The target is a KTSC domain-containing protein from Candidatus Thermoplasmatota, possibly just one domain of it. The site is a largely hydrophobic surface formed by several strands, a loop and a neighboring helical stretch, and the binder is a 123-residue nanobody.

Target sequence: MKNTHEHIWVWVQDSLLYKAVYRLKDCSFIVYNDQDEVILRYTGVTPEQLEQLQRMFVRIGAKQLPNQAAPFTYL

Starting binder sequence: QWQLVESGGGLVQAGGSLRLSCTASGFIFRFYSMGWYRQTAGNEREWVAFINFLGNTNYADSVKGRFTISRDNAKNTVYLQMNSLKPEDTAVYYCAAVATLDPVKNAADMDYWGQGTPVTVSS

Folding the sequences together gives this model.
């Protein structure tokens, strides 16, 4: 059963690797660069907007990681 | 340094069309929402159209059905196609960027601004 707390995507744009994390618990959407630095932070991202995010990530060819695998996650 | 550069403004007769462009640099355009605003002398900037980074659009009532906002993420560019222009559309048009998904109608809430491109619609 997938962990519904987080949705994680990775993709390449202009030869740079990016990661995005959506957290259901606080409705946050955060984008990281390949050095795990936060480059964008959104709050208030609703479940309806999450569906739109998922469609966008499919369109750009992003890979969705399993909930428990977050190679760019920073503590 | 971030930059937004508008182009495509000019003089056009009523009923005519113009397409404005706004090209971004110095920030990650794909994850910014974009808006067009316009201003006449002595007035505050008026919201015209908004496109969030997911592609959802919103329009001011005065331009619905006549104006279309679109974006090309590969070119870091947002467009405003203006059809059926009226003399009351005469203004300086500004593009602006913000990191939010919901439409931002209040100009004070935008993060980055272009320099503006003038549009004159003659009768």
């Amino acid at each position: 059963m997938k962990n519904t707390h987080e949705h994680i995507w990775v993709w390449v744009q202009d030869s740079l690797l990016y990661k995005a994390v959506y957290r259901l618990k606080d409705c946050s959407f955060i984008v990281y660069n390949d050095q795990d630095e936060v480059i964008l932070r959104y709050t208030g991202v609703t479940p309806e907007q999450l569906e739109q995010l998922q469609r966008m990530f499919v369109r750009i060819g992003a890979k969705q990681l399993p909930n428990q695998a977050a190679p760019f996650t920073y503590l | 340094q971030w930059q937004l550069v508008e182009s495509g403004g000019g003089l056009v007769q009523a009923g005519g069309s113009l397409r404005l462009s706004c090209t971004a640099s110095g920030f990650i355009f794909r994850f910014y929402s974009m808006g067009w605003y316009r201003q006449t002398a002595g007035n505050e900037r008026e919201w015209v159209a908004f496109i969030n980074f997911l592609g959802n659009t919103n329009y001011a009532d005065s331009v619905k059905g006549r104006f279309t906002i679109s974006r090309d993420n590969a070119k870091n560019t947002v467009y405003l196609q203006m059809n059926s222009l009226k003399p009351e559309d005469t203004a300086v048009y500004y593009c602006a960027a913000v990191a939010t998904l919901d439409p931002v109608k209040n100009a004070a809430d935008m993060d980055y601004w272009g320099q503006g491109t003038p549009v004159t619609v003659s009768s």

All structures and binding effects here are computed estimates, with no experimental test behind them. Each mutant is built on and compared with the baseline, the best design up to that point.

## Mutant 1

Up, down or flat: how does changing binder phenylalanine 53 to asparagine affect binding?

Prediction: Down, so the starting design remains the baseline. In CDR2, Phe53 rests against target Phe29, Tyr42, Leu53 and Met56. Asparagine cannot be placed reliably, but a small polar side chain probably suits this oily patch poorly.

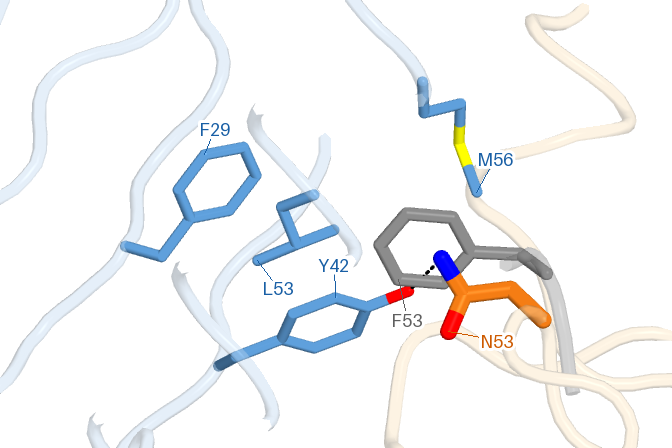
Phenylalanine 53 (gray) to asparagine (orange), with target Phe29, Tyr42, Leu53 and Met56 in blue. Dashes in these pictures mark polar contacts in a single prediction; the text follows the consensus of the predictions, so the two can differ.

## Mutant 2

Is there reason to worry that arginine 30 to methionine will harm binding?

Prediction: No, it should enhance it, and this mutant becomes the baseline. Arg30, in CDR1, touches target Ile60, while methionine reaches Met56 as well. A flexible, uncharged chain plausibly suits these nonpolar helix residues. Binder Leu54 also gains contact with target Gln49 and a backbone hydrogen bond to Gln52, while binder Leu101 leaves Gln49.

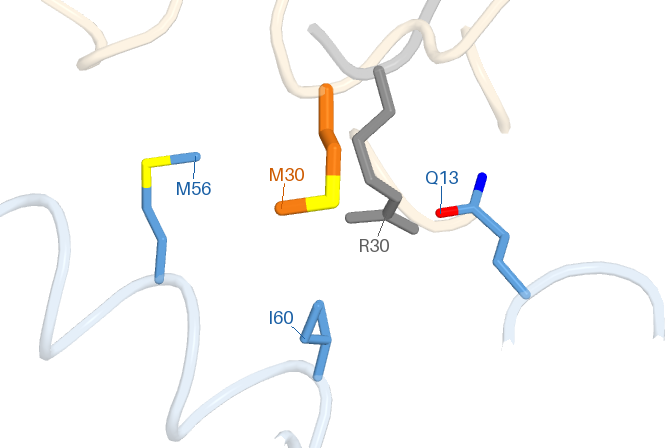
Arginine 30 to methionine, with target Gln13, Met56 and Ile60.

## Mutant 3

Is isoleucine 28 to leucine favorable or unfavorable for binding?

Prediction: Favorable, and Leu28 joins Met30 in the baseline. Both isomers at this CDR1 position lie against target Tyr18 and Ile39, and binder Phe31 loses a contact with target Val31. The contacts do not explain the gain.

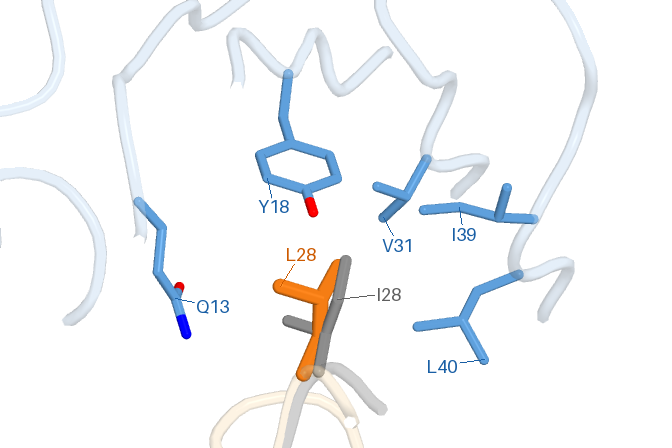
Isoleucine 28 to leucine, with target Gln13, Tyr18, Val31, Ile39 and Leu40.

## Mutant 4

Does phenylalanine 31 to leucine make the binder stick better?

Prediction: No, binding stays roughly where it was, and Phe31 is retained. Either CDR1 residue contacts target Trp11, Phe29, Leu40 and Met56 and makes a backbone hydrogen bond to Tyr42. Leucine trades target Phe57 for Val31, and binder Met30 picks up Trp11. Hydrophobic bulk seems sufficient here without a ring.

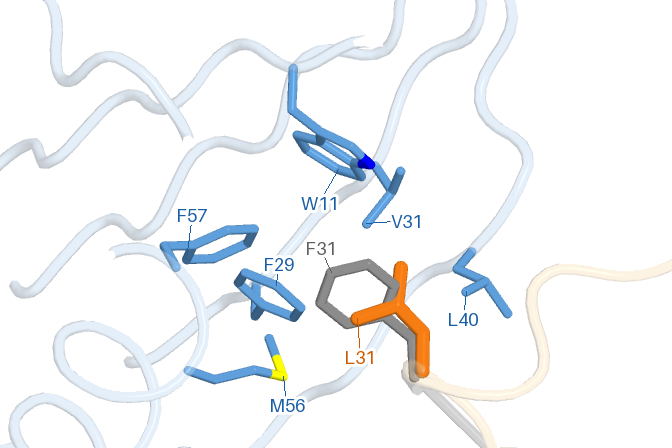
Phenylalanine 31 to leucine, with target Trp11, Phe29, Val31, Leu40, Met56 and Phe57.

## Mutant 5

Is the tyrosine 32 to leucine mutant expected to keep, gain or lose binding?

Prediction: It is likely to lose a great deal, so Tyr32 stays. This CDR1 tyrosine leans on target Leu40, in a strand. The model leaves leucine's placement uncertain, so its contacts cannot be compared.

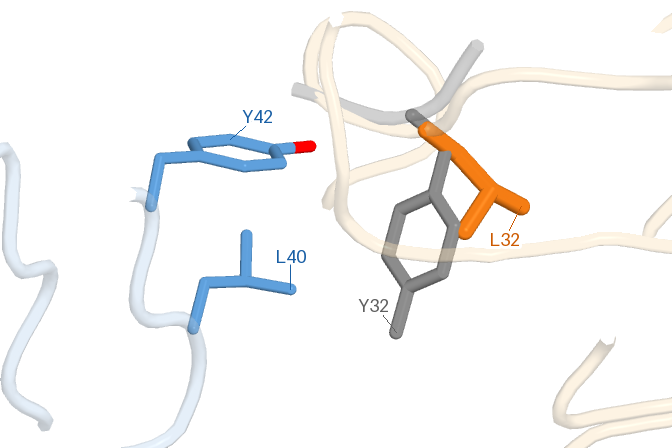
Tyrosine 32 to leucine, with target Leu40 and Tyr42.

## Mutant 6

Does binding go up, go down or stay flat with leucine 28 to phenylalanine?

Prediction: Sharply down, and the baseline keeps Leu28. The ring preserves contact with target Tyr18 and Ile39 and adds Trp11 and Gln13, while binder Phe31 regains target Val31. Touching more residues need not mean fitting better, and the rigid ring may crowd these strands.

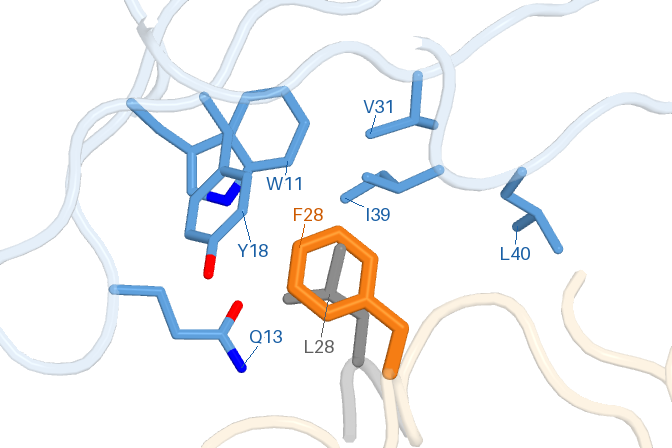
Leucine 28 to phenylalanine, with target residues including Trp11, Gln13, Tyr18 and Ile39.

## Mutant 7

Should tyrosine 32 to phenylalanine raise concern about binding?

Prediction: Yes, binding is expected to worsen greatly, and the substitution is dropped. Phenylalanine meets target Leu40 just as tyrosine does, so the contacts give no explanation. Because the two differ only by a hydroxyl, that group seems important.

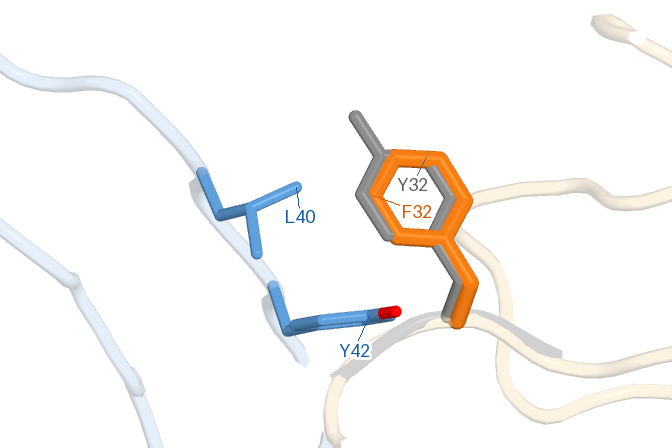
Tyrosine 32 to phenylalanine, with target Leu40 and Tyr42.

## Mutant 8

Would methionine 30 to isoleucine be favorable or unfavorable?

Prediction: Unfavorable, so Met30 remains. Isoleucine holds on to target Ile60 but loses Met56, which arginine also failed to contact. Hydrophobicity alone appears insufficient, and methionine's advantage may lie in being both nonpolar and long.

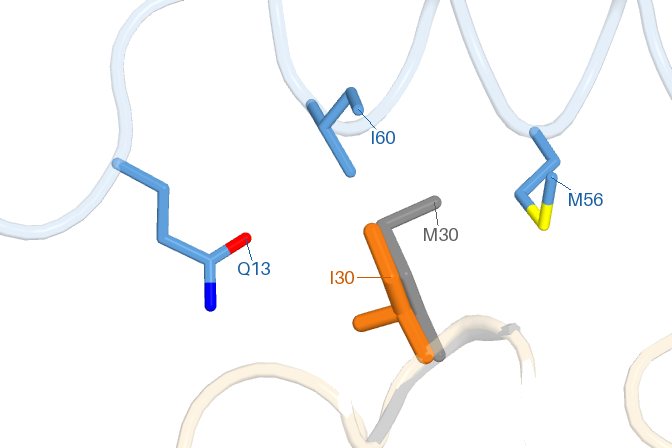
Methionine 30 to isoleucine, with target Gln13, Met56 and Ile60.

## Mutant 9

Does valine 104 to proline help the binder hold its target?

Prediction: Yes, modeled binding improves, and Pro104 enters the baseline alongside Leu28 and Met30. Neither residue at this CDR3 position touches the target consistently, so the effect is presumably indirect. Proline restricts the backbone and might steady the loop in a useful shape.

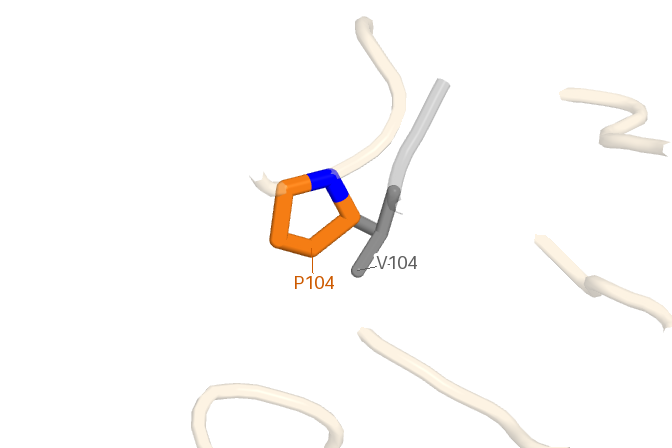
Valine 104 to proline, with no target residue near enough to be drawn.

## Mutant 10

With Pro104 in place, should phenylalanine 31 to leucine keep, gain or lose binding?

Prediction: It is likely to keep it, and the baseline is unchanged. Leucine again swaps target Phe57 for Val31 while preserving the other contacts, including the backbone hydrogen bond. Binder Leu28 gains target Gln13, and binder Met30 exchanges target Met56 for Trp11. These shifts appear to balance out.

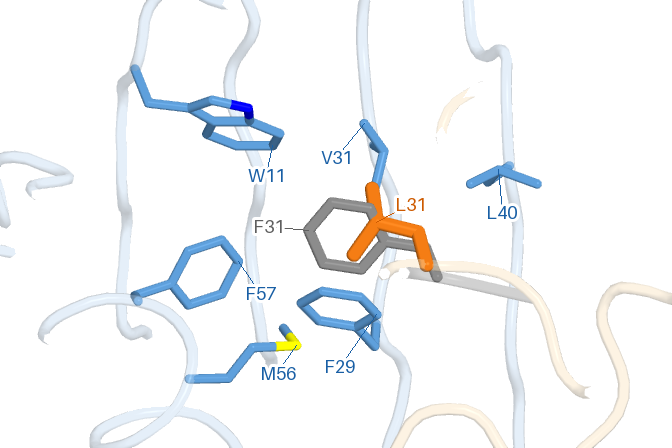
Phenylalanine 31 to leucine, with target Trp11, Phe29, Val31, Leu40, Met56 and Phe57.

## Mutant 11

Up, down or flat: what does leucine 101 to valine do to binding?

Prediction: Down, so Leu101 stays. From CDR3, leucine spans target Tyr42 and the loop residues Gly44 and Val45. Valine touches only Tyr42, suggesting that it is too short to reach the loop.

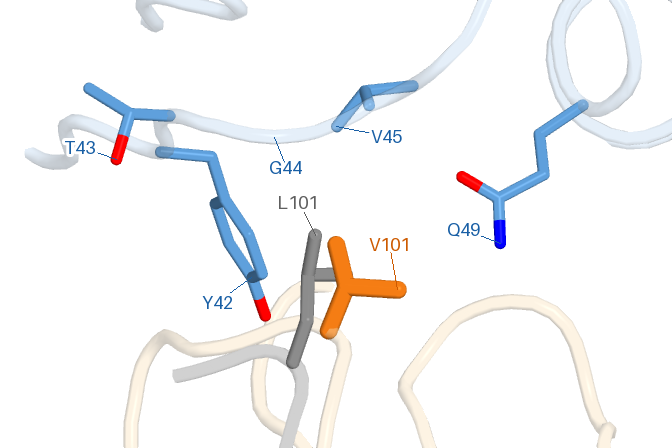
Leucine 101 to valine, with target Tyr42, Thr43, Gly44, Val45 and Gln49.

## Mutant 12

Is leucine 101 to threonine a cause for worry?

Prediction: Yes, binding is expected to weaken, and leucine is retained. Threonine also keeps target Tyr42 and gives up Gly44 and Val45. It is polar but shaped like valine, which points to their short, branched form as the shared problem.

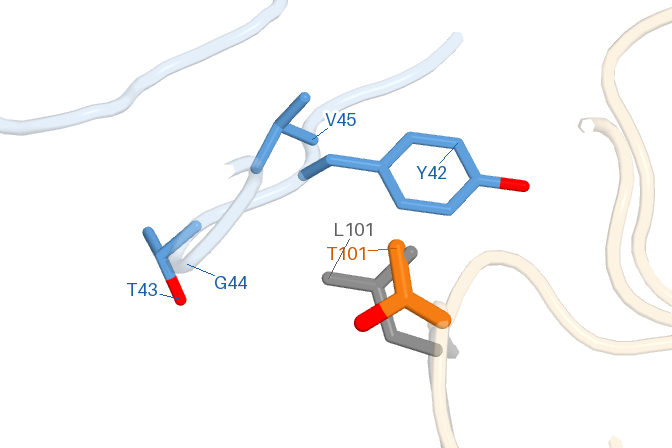
Leucine 101 to threonine, with target Tyr42, Thr43, Gly44 and Val45.

## Mutant 13

Is threonine 100 to tryptophan favorable or unfavorable for binding?

Prediction: Strongly unfavorable, so Thr100 remains. This CDR3 threonine only grazes target Tyr42. Tryptophan makes a backbone hydrogen bond to that residue, but binder Leu101 loses target Gly44. Accommodating the large ring may distort CDR3 at a cost the new bond cannot repay.

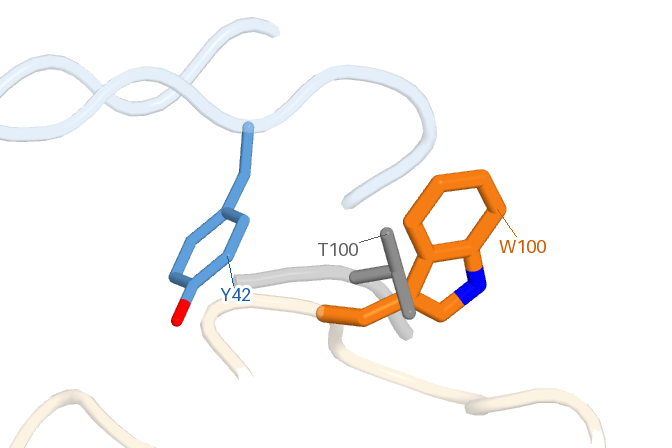
Threonine 100 to tryptophan, with target Tyr42.

## Mutant 14

Does serine 33 to aspartate make the binder stick better?

Prediction: No, computed binding is much worse, and Ser33 stays. Both CDR1 residues make only glancing contact with target Tyr42, leaving the loss unexplained. One possibility is that a negative charge is costly beside this largely nonpolar interface.

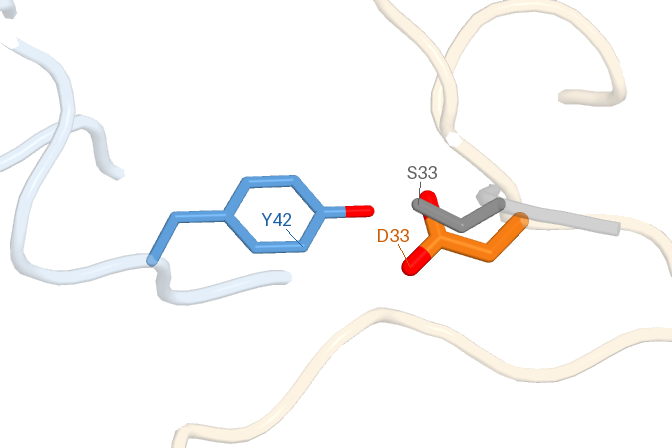
Serine 33 to aspartate, with target Tyr42.

## Mutant 15

Is the phenylalanine 53 to isoleucine mutant likely to keep, gain or lose binding?

Prediction: A large loss is likely, so Phe53 is kept. Isoleucine retains target Tyr42 but loses Phe29, Leu53 and Met56. Binder Leu54 also loses its backbone hydrogen bond to target Gln52, and binder Leu101 leaves target Gly44. The phenyl ring seems to bridge strands and helix in a way a smaller hydrophobic group cannot.

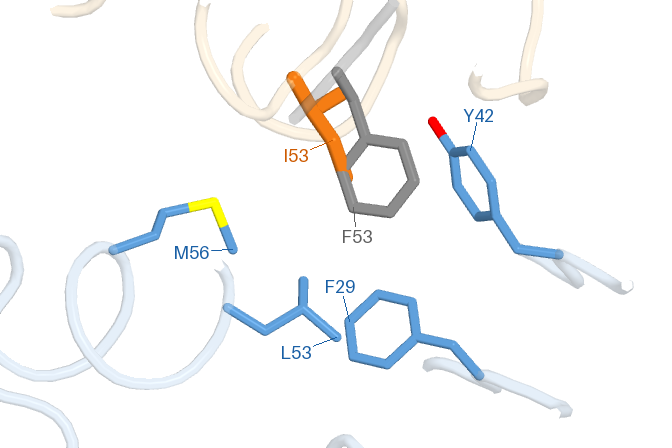
Phenylalanine 53 to isoleucine, with target Phe29, Tyr42, Leu53 and Met56.

## Mutant 16

Does leucine 101 to methionine send binding up, send it down or leave it flat?

Prediction: Flat, and the baseline keeps Leu101. Methionine contacts target Tyr42 and Val45, though not Gly44. Binder Phe31 gains target Val31, and binder Ser33 adds a backbone hydrogen bond to target Tyr42. Reaching Val45 may be what separates leucine and methionine from valine and threonine.

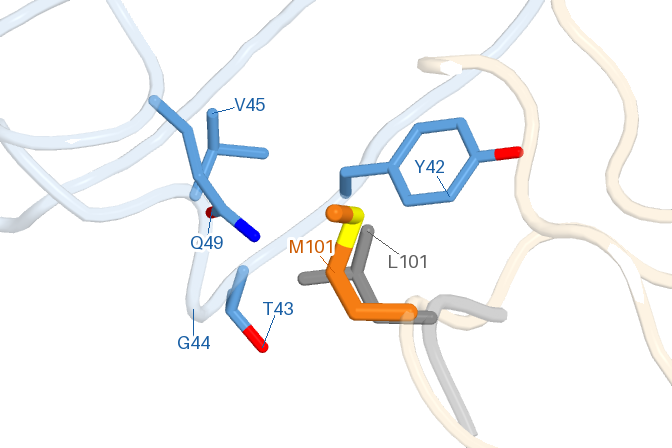
Leucine 101 to methionine, with target Tyr42, Thr43, Gly44, Val45 and Gln49.

## The resulting design

The best design combines arginine 30 to methionine, isoleucine 28 to leucine and valine 104 to proline. It is predicted to bind far better than the starting design, with moderate confidence in the modeled interface.

Final binder sequence: QWQLVESGGGLVQAGGSLRLSCTASGFLFMFYSMGWYRQTAGNEREWVAFINFLGNTNYADSVKGRFTISRDNAKNTVYLQMNSLKPEDTAVYYCAAVATLDPPKNAADMDYWGQGTPVTVSS

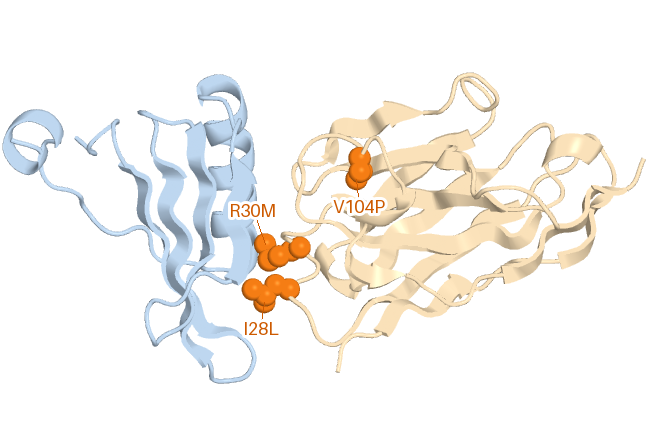
The whole final complex, with the target pale blue, the binder pale orange and the side chains that differ from the start as orange spheres.

## What this target wants

The predictions favor closely fitted hydrophobic side chains. At the center, binder Phe53 and Phe31 both contact target Phe29 and Met56. Position 53 does best with its ring, whereas position 31 also accepts leucine. Around them, the models prefer leucine at binder position 28, methionine at 30, tyrosine with its hydroxyl at 32, and leucine or methionine at 101. Proline at 104 appears to help without steady contact. Binder Leu54 lies along the target helix and binder Ala99 against target Tyr42, but neither is varied here.

The predictions argue against asparagine or isoleucine at binder position 53, phenylalanine at 28, leucine or phenylalanine at 32, arginine at 30, and short branched residues at 30 or 101. They also disfavor aspartate at 33 and tryptophan at 100, so a position that only brushes the target is not necessarily free to change.